# Designing a nanobody against an Intrasporangiaceae endonuclease domain-containing protein

The target was an endonuclease domain-containing protein from Intrasporangiaceae.

Target sequence: MGESRARLVLVELGLDVRSQVAIYDDDGDFVGRVDFLVDGDVVVEFDGAVKYDGAEGRDALVAEKIREDRLRALGYRVIRLTWADLDRPSYVAGLIRRARGS

Starting nanobody, numbered sequentially along the chain: QVQLQESGGGLVQAGGSLRLSCAASGHRRILLAMGWFRQAPGKEREFVGAILANGRRKSYADSVKDRFTISRDNAKNTVYLEMNNLKPEDTAVYYCAASDEVPGRWYDGDGYDYWGQGTQVTVSS

Predicted structure:
């Protein structure tokens, strides 16, 4: 549901958007399936803002950070969009421009 | 439909250099992988090198590592192969290949959706 809205926002900005892209590392090992790959360089993830508590929540946050670090090490830029961001197309465009510039 | 057109092949003396180009047309999206394969007479087609759309992820066959450099221009959907210190063993038809997906094993030809007609590279001794 939120991913579908995010896709529309990105497409309407005129970007090259690929959905559900599998990323592998240089050894051929699976790193993750990303929500969107924009212009072949920027990974865009929709974060539904589900908050985890306790040990399972800490483990999930660590795993997600490790995955994100692996994506960045492969040369991808990574941004995360929230529900609030989907109502702000100009802000989303700005996030992508800054990610590509970094 | 997507068409790949190679250029830059030819005859060169051993130790020389060539630059191959391959432009994609008929496709409005960035190709997520582009690469080169080659086939010598009587041999199976082999991987030469590939580059992913982010421009940072590259891979080369061991036999050409350190002598060949791959690059791409995403605005033109074009991939380049700079071949230096060429050897007679590099003589082959060079084929451009491309994919709409990030391949899991990008040295595997089955991971590429589009192929060019090939350009002949001949290295004389």

Every structure and binding outcome here was predicted by computation, and none was measured.

## D100E/V102I/G104R

All three substitutions lay in the binder's CDR3. D100 held target R18 through a backbone hydrogen bond and a salt bridge. V102 grazed the target strand from V21 to Y24, and G104 brushed target Y24 and G28.

Predicted binding rose, and this variant became the incumbent. R104 lay against Y24 and G28 and hydrogen-bonded to the G28 backbone. I102 made only light contact, and E100 kept the backbone bond but lost the salt bridge. The reach of arginine, where glycine had no side chain, plausibly explains the gain, though it was not tested alone.

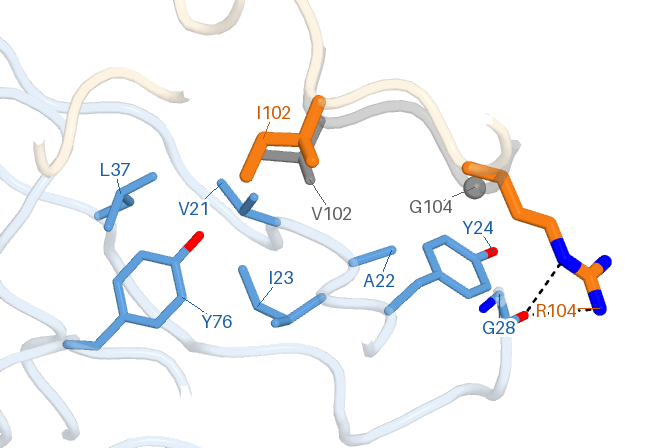
V102I and G104R near target V21 to Y24 and G28, with old side chains gray, new ones orange and target residues blue. Throughout, dashed lines are the polar contacts of just the one model drawn; the description keeps to bonds found in a majority of the models.

## R29H/R57L/E100W

Binder R29, in CDR1, formed a salt bridge with target D16 and bonded to the V17 backbone, but lay against the like-charged R18. In CDR2, R57 engaged target Y24, D26, L74 and Y76. E100 offered only its backbone bond to R18.

This variant was predicted to bind more tightly and became the incumbent. H29 hydrogen-bonded to D16 without the charge conflict, and W100 added side-chain packing against R18. L57 made no lasting contact, but binder R56 shifted from target G75 to take over D26 and L74. That compensation may have let gains at 29 and 100 prevail.

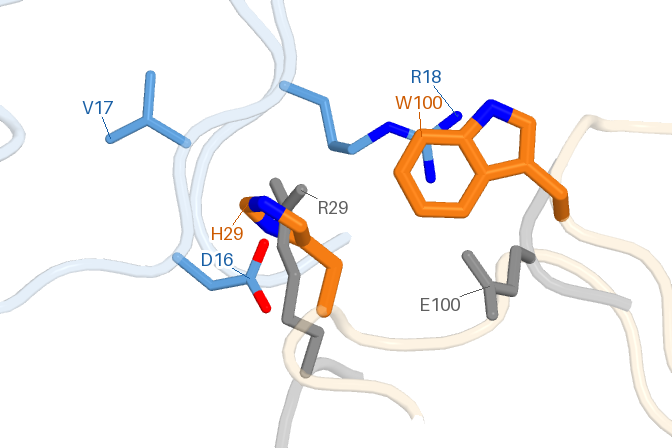
R29H and E100W beside target D16, V17 and R18.

## L52M/N54L/R56K

In the binder's CDR2, L52 grazed target Y76. N54 rested against target D41 and Y76 and hydrogen-bonded to the L74 backbone. R56 bonded to the target's Y24 backbone, paired with D26 and touched L74.

Modelled binding was severely impaired, and no reliable complex emerged. Leucine cannot make the side-chain hydrogen bond of N54, and lysine keeps arginine's charge with fewer bonding options. Either loss could have mattered.

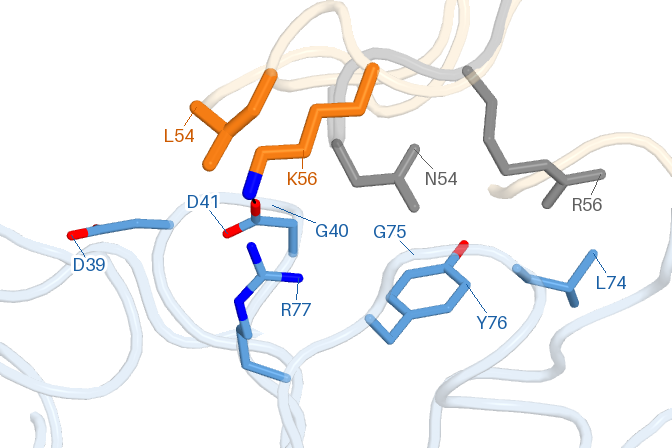
N54L and R56K near target D41, L74, G75 and Y76.

## H29F/I30L/R56V

Binder H29 hydrogen-bonded to target D16. Its neighbor I30 bonded to D16 through its backbone and nestled against D16 and D39, while R56 supplied the salt bridge to D26.

Together these substitutions were a large predicted setback, leaving the binder's placement uncertain. Phenylalanine and valine removed polar partners for two target aspartates, a likely cost that obscured any effect of I30L.

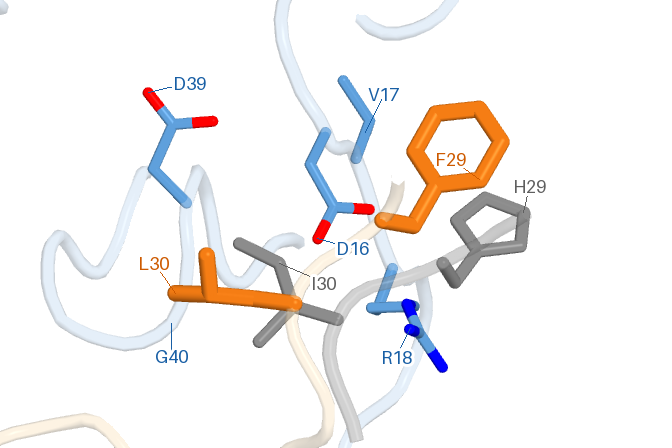
H29F and I30L near target D16, R18 and D39.

## L57R/W100E

Binder L57 had no persistent target contact, while W100 lay along target R18.

This variant was expected to bind about as avidly as the incumbent, which was retained. R57 regained the target's Y24 backbone, D26, L74 and Y76, and binder R56 returned to target G75, near the like-charged R77. E100 kept only the backbone bond to R18. A gain at 57 may have cancelled a loss at 100.

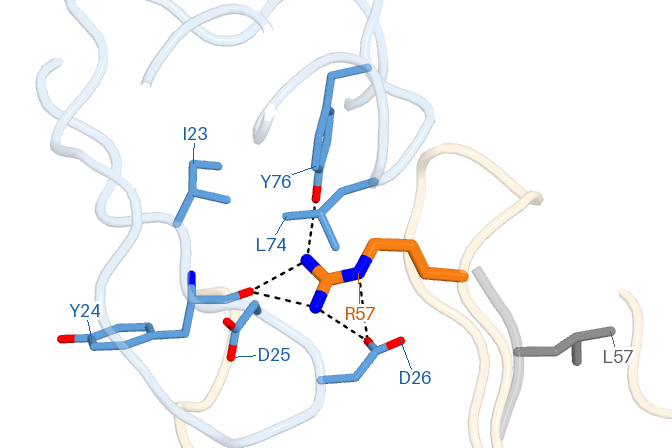
L57R beside target Y24, D26, L74 and Y76.

## L32T/L52H/R56F

Binder L32, in CDR1, sat against target R18 and L37. L52 lightly touched target Y76, and R56 engaged Y24, D26 and L74.

Predicted binding fell sharply, with no dependable binding arrangement. Threonine offers less nonpolar reach than leucine, and phenylalanine cannot form a salt bridge, so both CDR1 and CDR2 may have lost their hold.

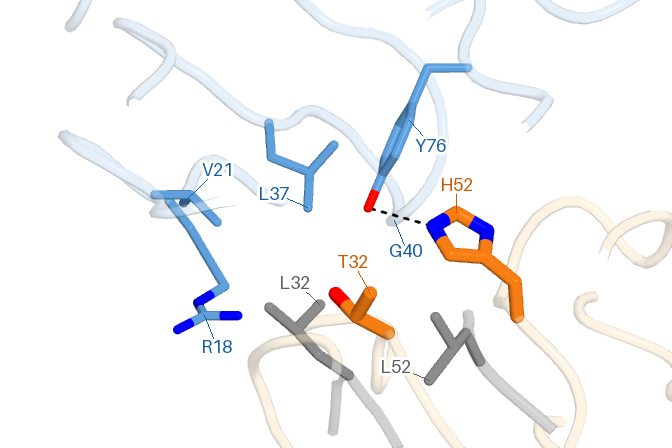
L32T and L52H near target R18, L37 and Y76.

## I30Y/L32V/R56H

Binder I30 contacted target D16 and D39, L32 contacted R18 and L37, and R56 paired with D26.

This variant was predicted to bind far less tightly and could not be placed with confidence. Tyrosine may have crowded position 30, valine may have fallen short of L37, and the shorter, mostly neutral histidine was probably a poor partner for D26.

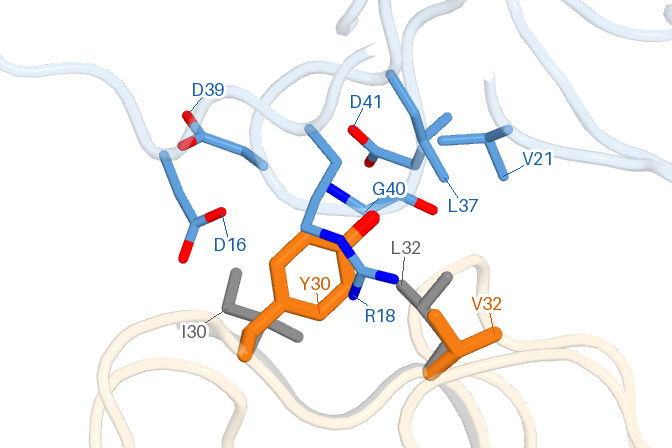
I30Y and L32V, laid onto the incumbent's pose, near target D16, R18, L37 and D39.

## R28K/I30V/N54D

Binder R28, in CDR1, only brushed target D16. I30 leaned on D16 and D39, and N54 bonded to the target's L74 backbone beside D41.

Modelled binding was greatly impaired, and the complex was unresolved. These substitutions look conservative, but aspartate cannot donate asparagine's hydrogen bond and would bring negative charge next to D41. Valine would also trim the packing at 30. Similar shape does not guarantee similar chemistry.

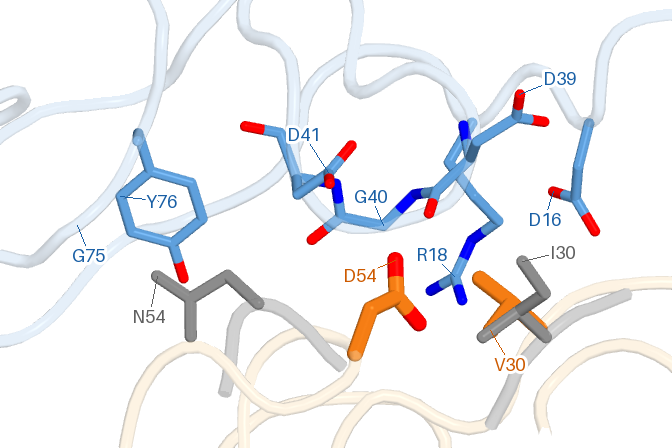
N54D and I30V, laid onto the incumbent's pose, near target D16, D39, D41 and Y76.

## L52F/A53R/W100S

Binder L52 grazed target Y76, A53 sat against G40, and W100 covered R18.

The combination was a major predicted setback and gave no trustworthy complex. An alanine resting against glycine suggests a close approach to the target backbone, with little room for arginine. Phenylalanine added bulk next door, while serine gave up the broad surface of tryptophan.

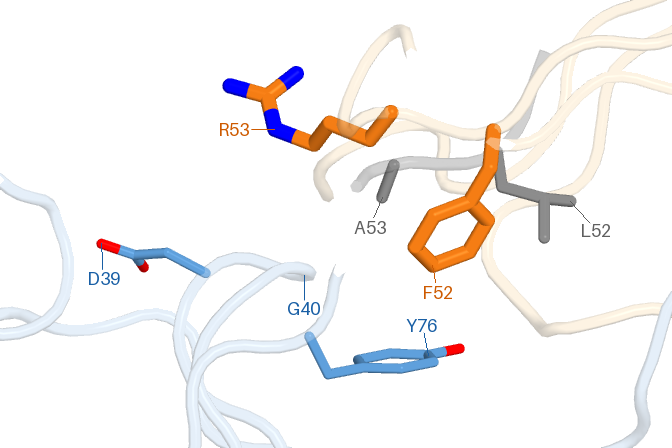
A53R and L52F near target D39, G40 and Y76.

## L32E/I102T

Binder L32 contacted target R18 and L37, and I102 skimmed target A22, I23, Y24 and Y76.

This variant was expected to bind much less avidly, and its position on the target was uncertain. Glutamate might seem a natural partner for R18, but it would also put a charge against L37. Both substitutions made nonpolar contacts more polar, which probably suited this surface poorly.

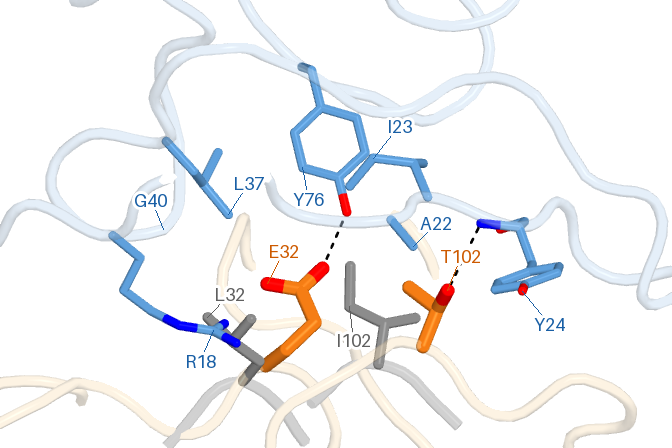
L32E and I102T near target R18, I23, L37 and Y76.

## H29Y/I30H/R56H

Binder H29 and I30 both hydrogen-bonded to target D16, I30 also touched D39, and R56 paired with D26.

Predicted binding dropped steeply, without a convincing docked structure. Two larger rings may have disturbed the fit around D16 while the D26 salt bridge was weakened, but the contributions could not be separated.

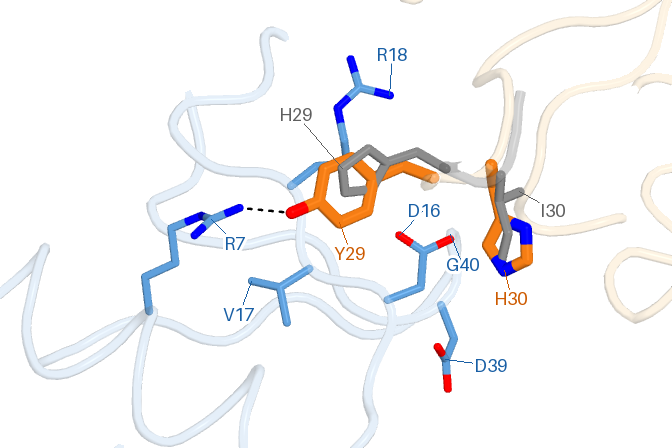
I30H and H29Y near target D16, R18 and D39.

## I30P/L32N/N54V

Binder I30 made a backbone hydrogen bond to target D16, L32 lay against R18 and L37, and N54 bonded to the L74 backbone.

Far weaker binding was predicted, again with no reliable placement. Proline lacks a backbone NH and restricts loop shape, asparagine is a poor partner for L37, and valine has no side-chain donor. Any of these could have been responsible.

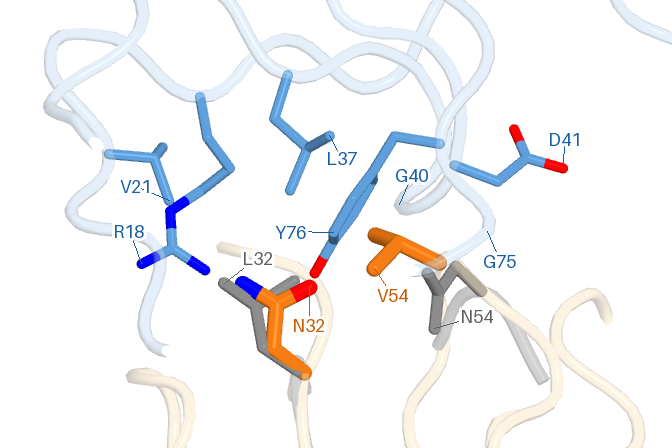
N54V and L32N, laid onto the incumbent's pose, near target R18, L37, D41 and Y76.

## G55K/L57R

Neither G55 nor L57, both in the binder's CDR2, made sustained contact with the target.

Modelled binding improved, and this variant became the incumbent. R57 bonded to the target's Y24 backbone, formed a salt bridge with D26 and lay against L74 and Y76. Binder R56 moved back to target G75, near R77. Unlike L57R/W100E, this variant combined R57 with W100, which may explain the gain. K55 made no lasting contact, though an indirect contribution remained possible.

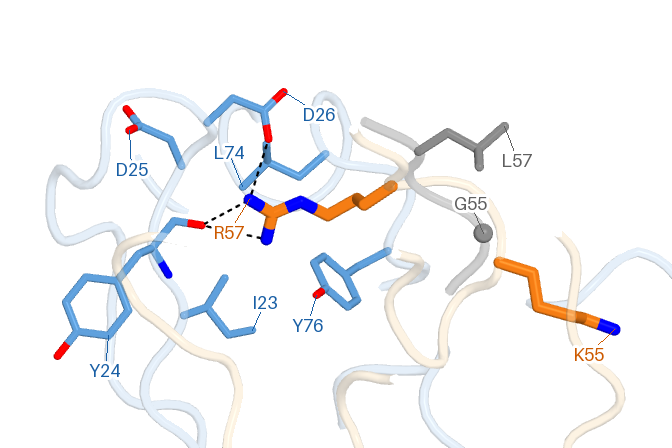
L57R and G55K near target Y24, D26, L74 and Y76.

## R56H/R57L/W100Y

Binder R56 now touched target G75 close to R77, R57 engaged Y24, D26, L74 and Y76, and W100 covered R18.

These substitutions were a predicted setback. H56 still touched G75, L57 reached only L74, and Y100 kept the backbone bond to R18 without the packing. Binder L32 also lost contact with R18. Unlike the earlier L57 design, this one had no arginine at 56 to take over D26, which probably contributed.

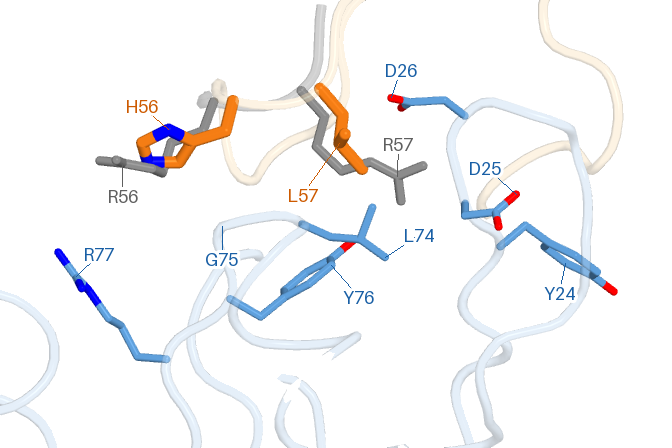
R57L and R56H near target D26, L74, G75 and R77.

## R57V/W100Q/E101Q

Binder R57 paired with target D26 and contacted Y24, L74 and Y76. W100 lay against target R18, which the neighboring E101 only brushed.

This variant was expected to bind less avidly than the incumbent. V57 touched only L74, Q100 kept just the backbone bond, and Q101 made no lasting contact. R56 remained but did not pick up D26, so the lost salt bridge and lost tryptophan packing were both plausible causes.

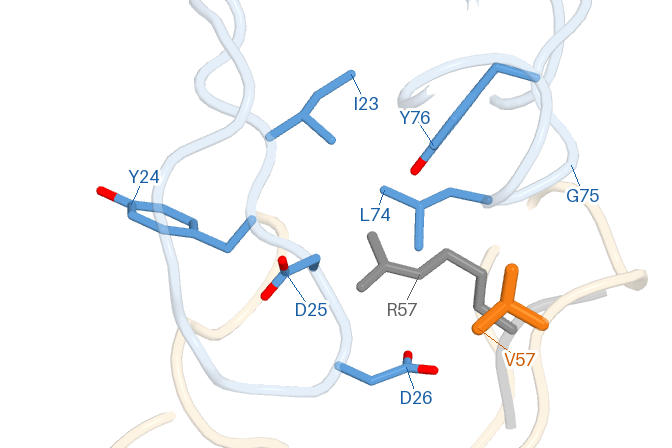
R57V beside target Y24, D26, L74 and Y76.

## R28Y/L32Q/R56V

Binder R28 grazed target D16, L32 contacted R18 and L37, and R56 touched G75.

Predicted binding went down. Y28 and V56 kept much the same contacts as their predecessors, while Q32 retained R18 but lost L37, pointing to that nonpolar contact as a likely cost. The drop was milder than in earlier variants that changed both 32 and 56, perhaps because R57 now held D26.

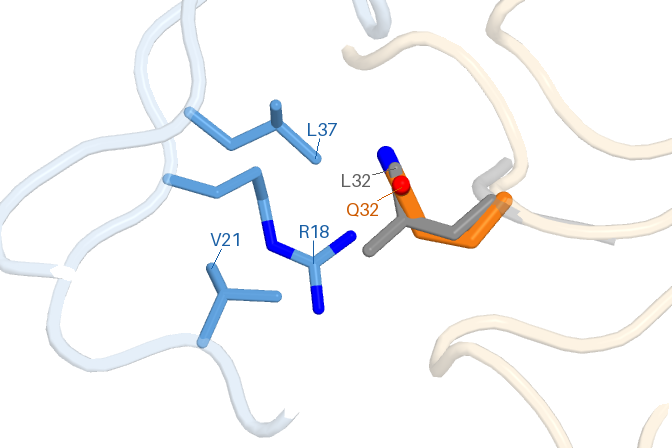
L32Q beside target R18, V21 and L37.

## The best design and what the target favors

The best design was the G55K/L57R variant, which differed from the start by R29H/G55K/D100W/V102I/G104R. It was predicted to bind far better than the starting nanobody, with a confidently modelled interface.

Final sequence: QVQLQESGGGLVQAGGSLRLSCAASGHRHILLAMGWFRQAPGKEREFVGAILANKRRKSYADSVKDRFTISRDNAKNTVYLEMNNLKPEDTAVYYCAASWEIPRRWYDGDGYDYWGQGTQVTVSS

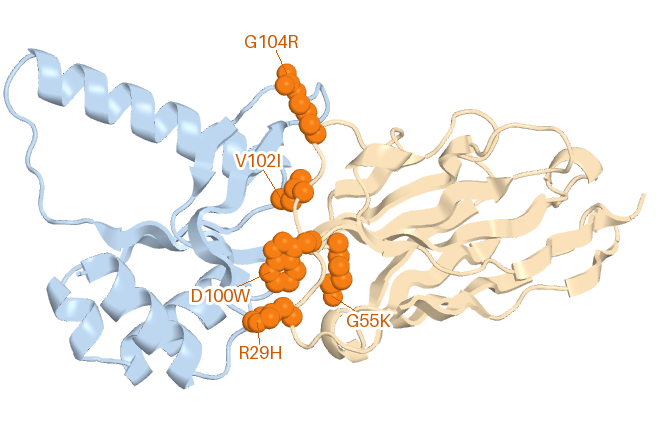
The final complex, with the target pale blue, the binder pale orange and side chains that differ from the start as orange spheres.

Because substitutions always came in groups, the preferences at single positions are inferences. In CDR1, the predictions favored histidine at 29 to hydrogen-bond with target D16, isoleucine at 30 against D16 and D39, and leucine at 32 across R18 and L37. In CDR2, they favored a small residue at 53 against target G40, asparagine at 54 to bond with the L74 backbone, and an arginine reaching Y24 and D26, placed at 57 in the best design. In CDR3, they favored tryptophan at 100 along target R18, a nonpolar residue at 102, and arginine at 104 reaching Y24 and G28.

The predictions argued against leaving target D26 without an arginine partner, shortening binder position 32 or making it polar, and adding bulk at 53. Every variant that replaced binder I30, L52 or N54 fared far worse, even when the substitution looked conservative, so the predictions favored leaving those residues in place.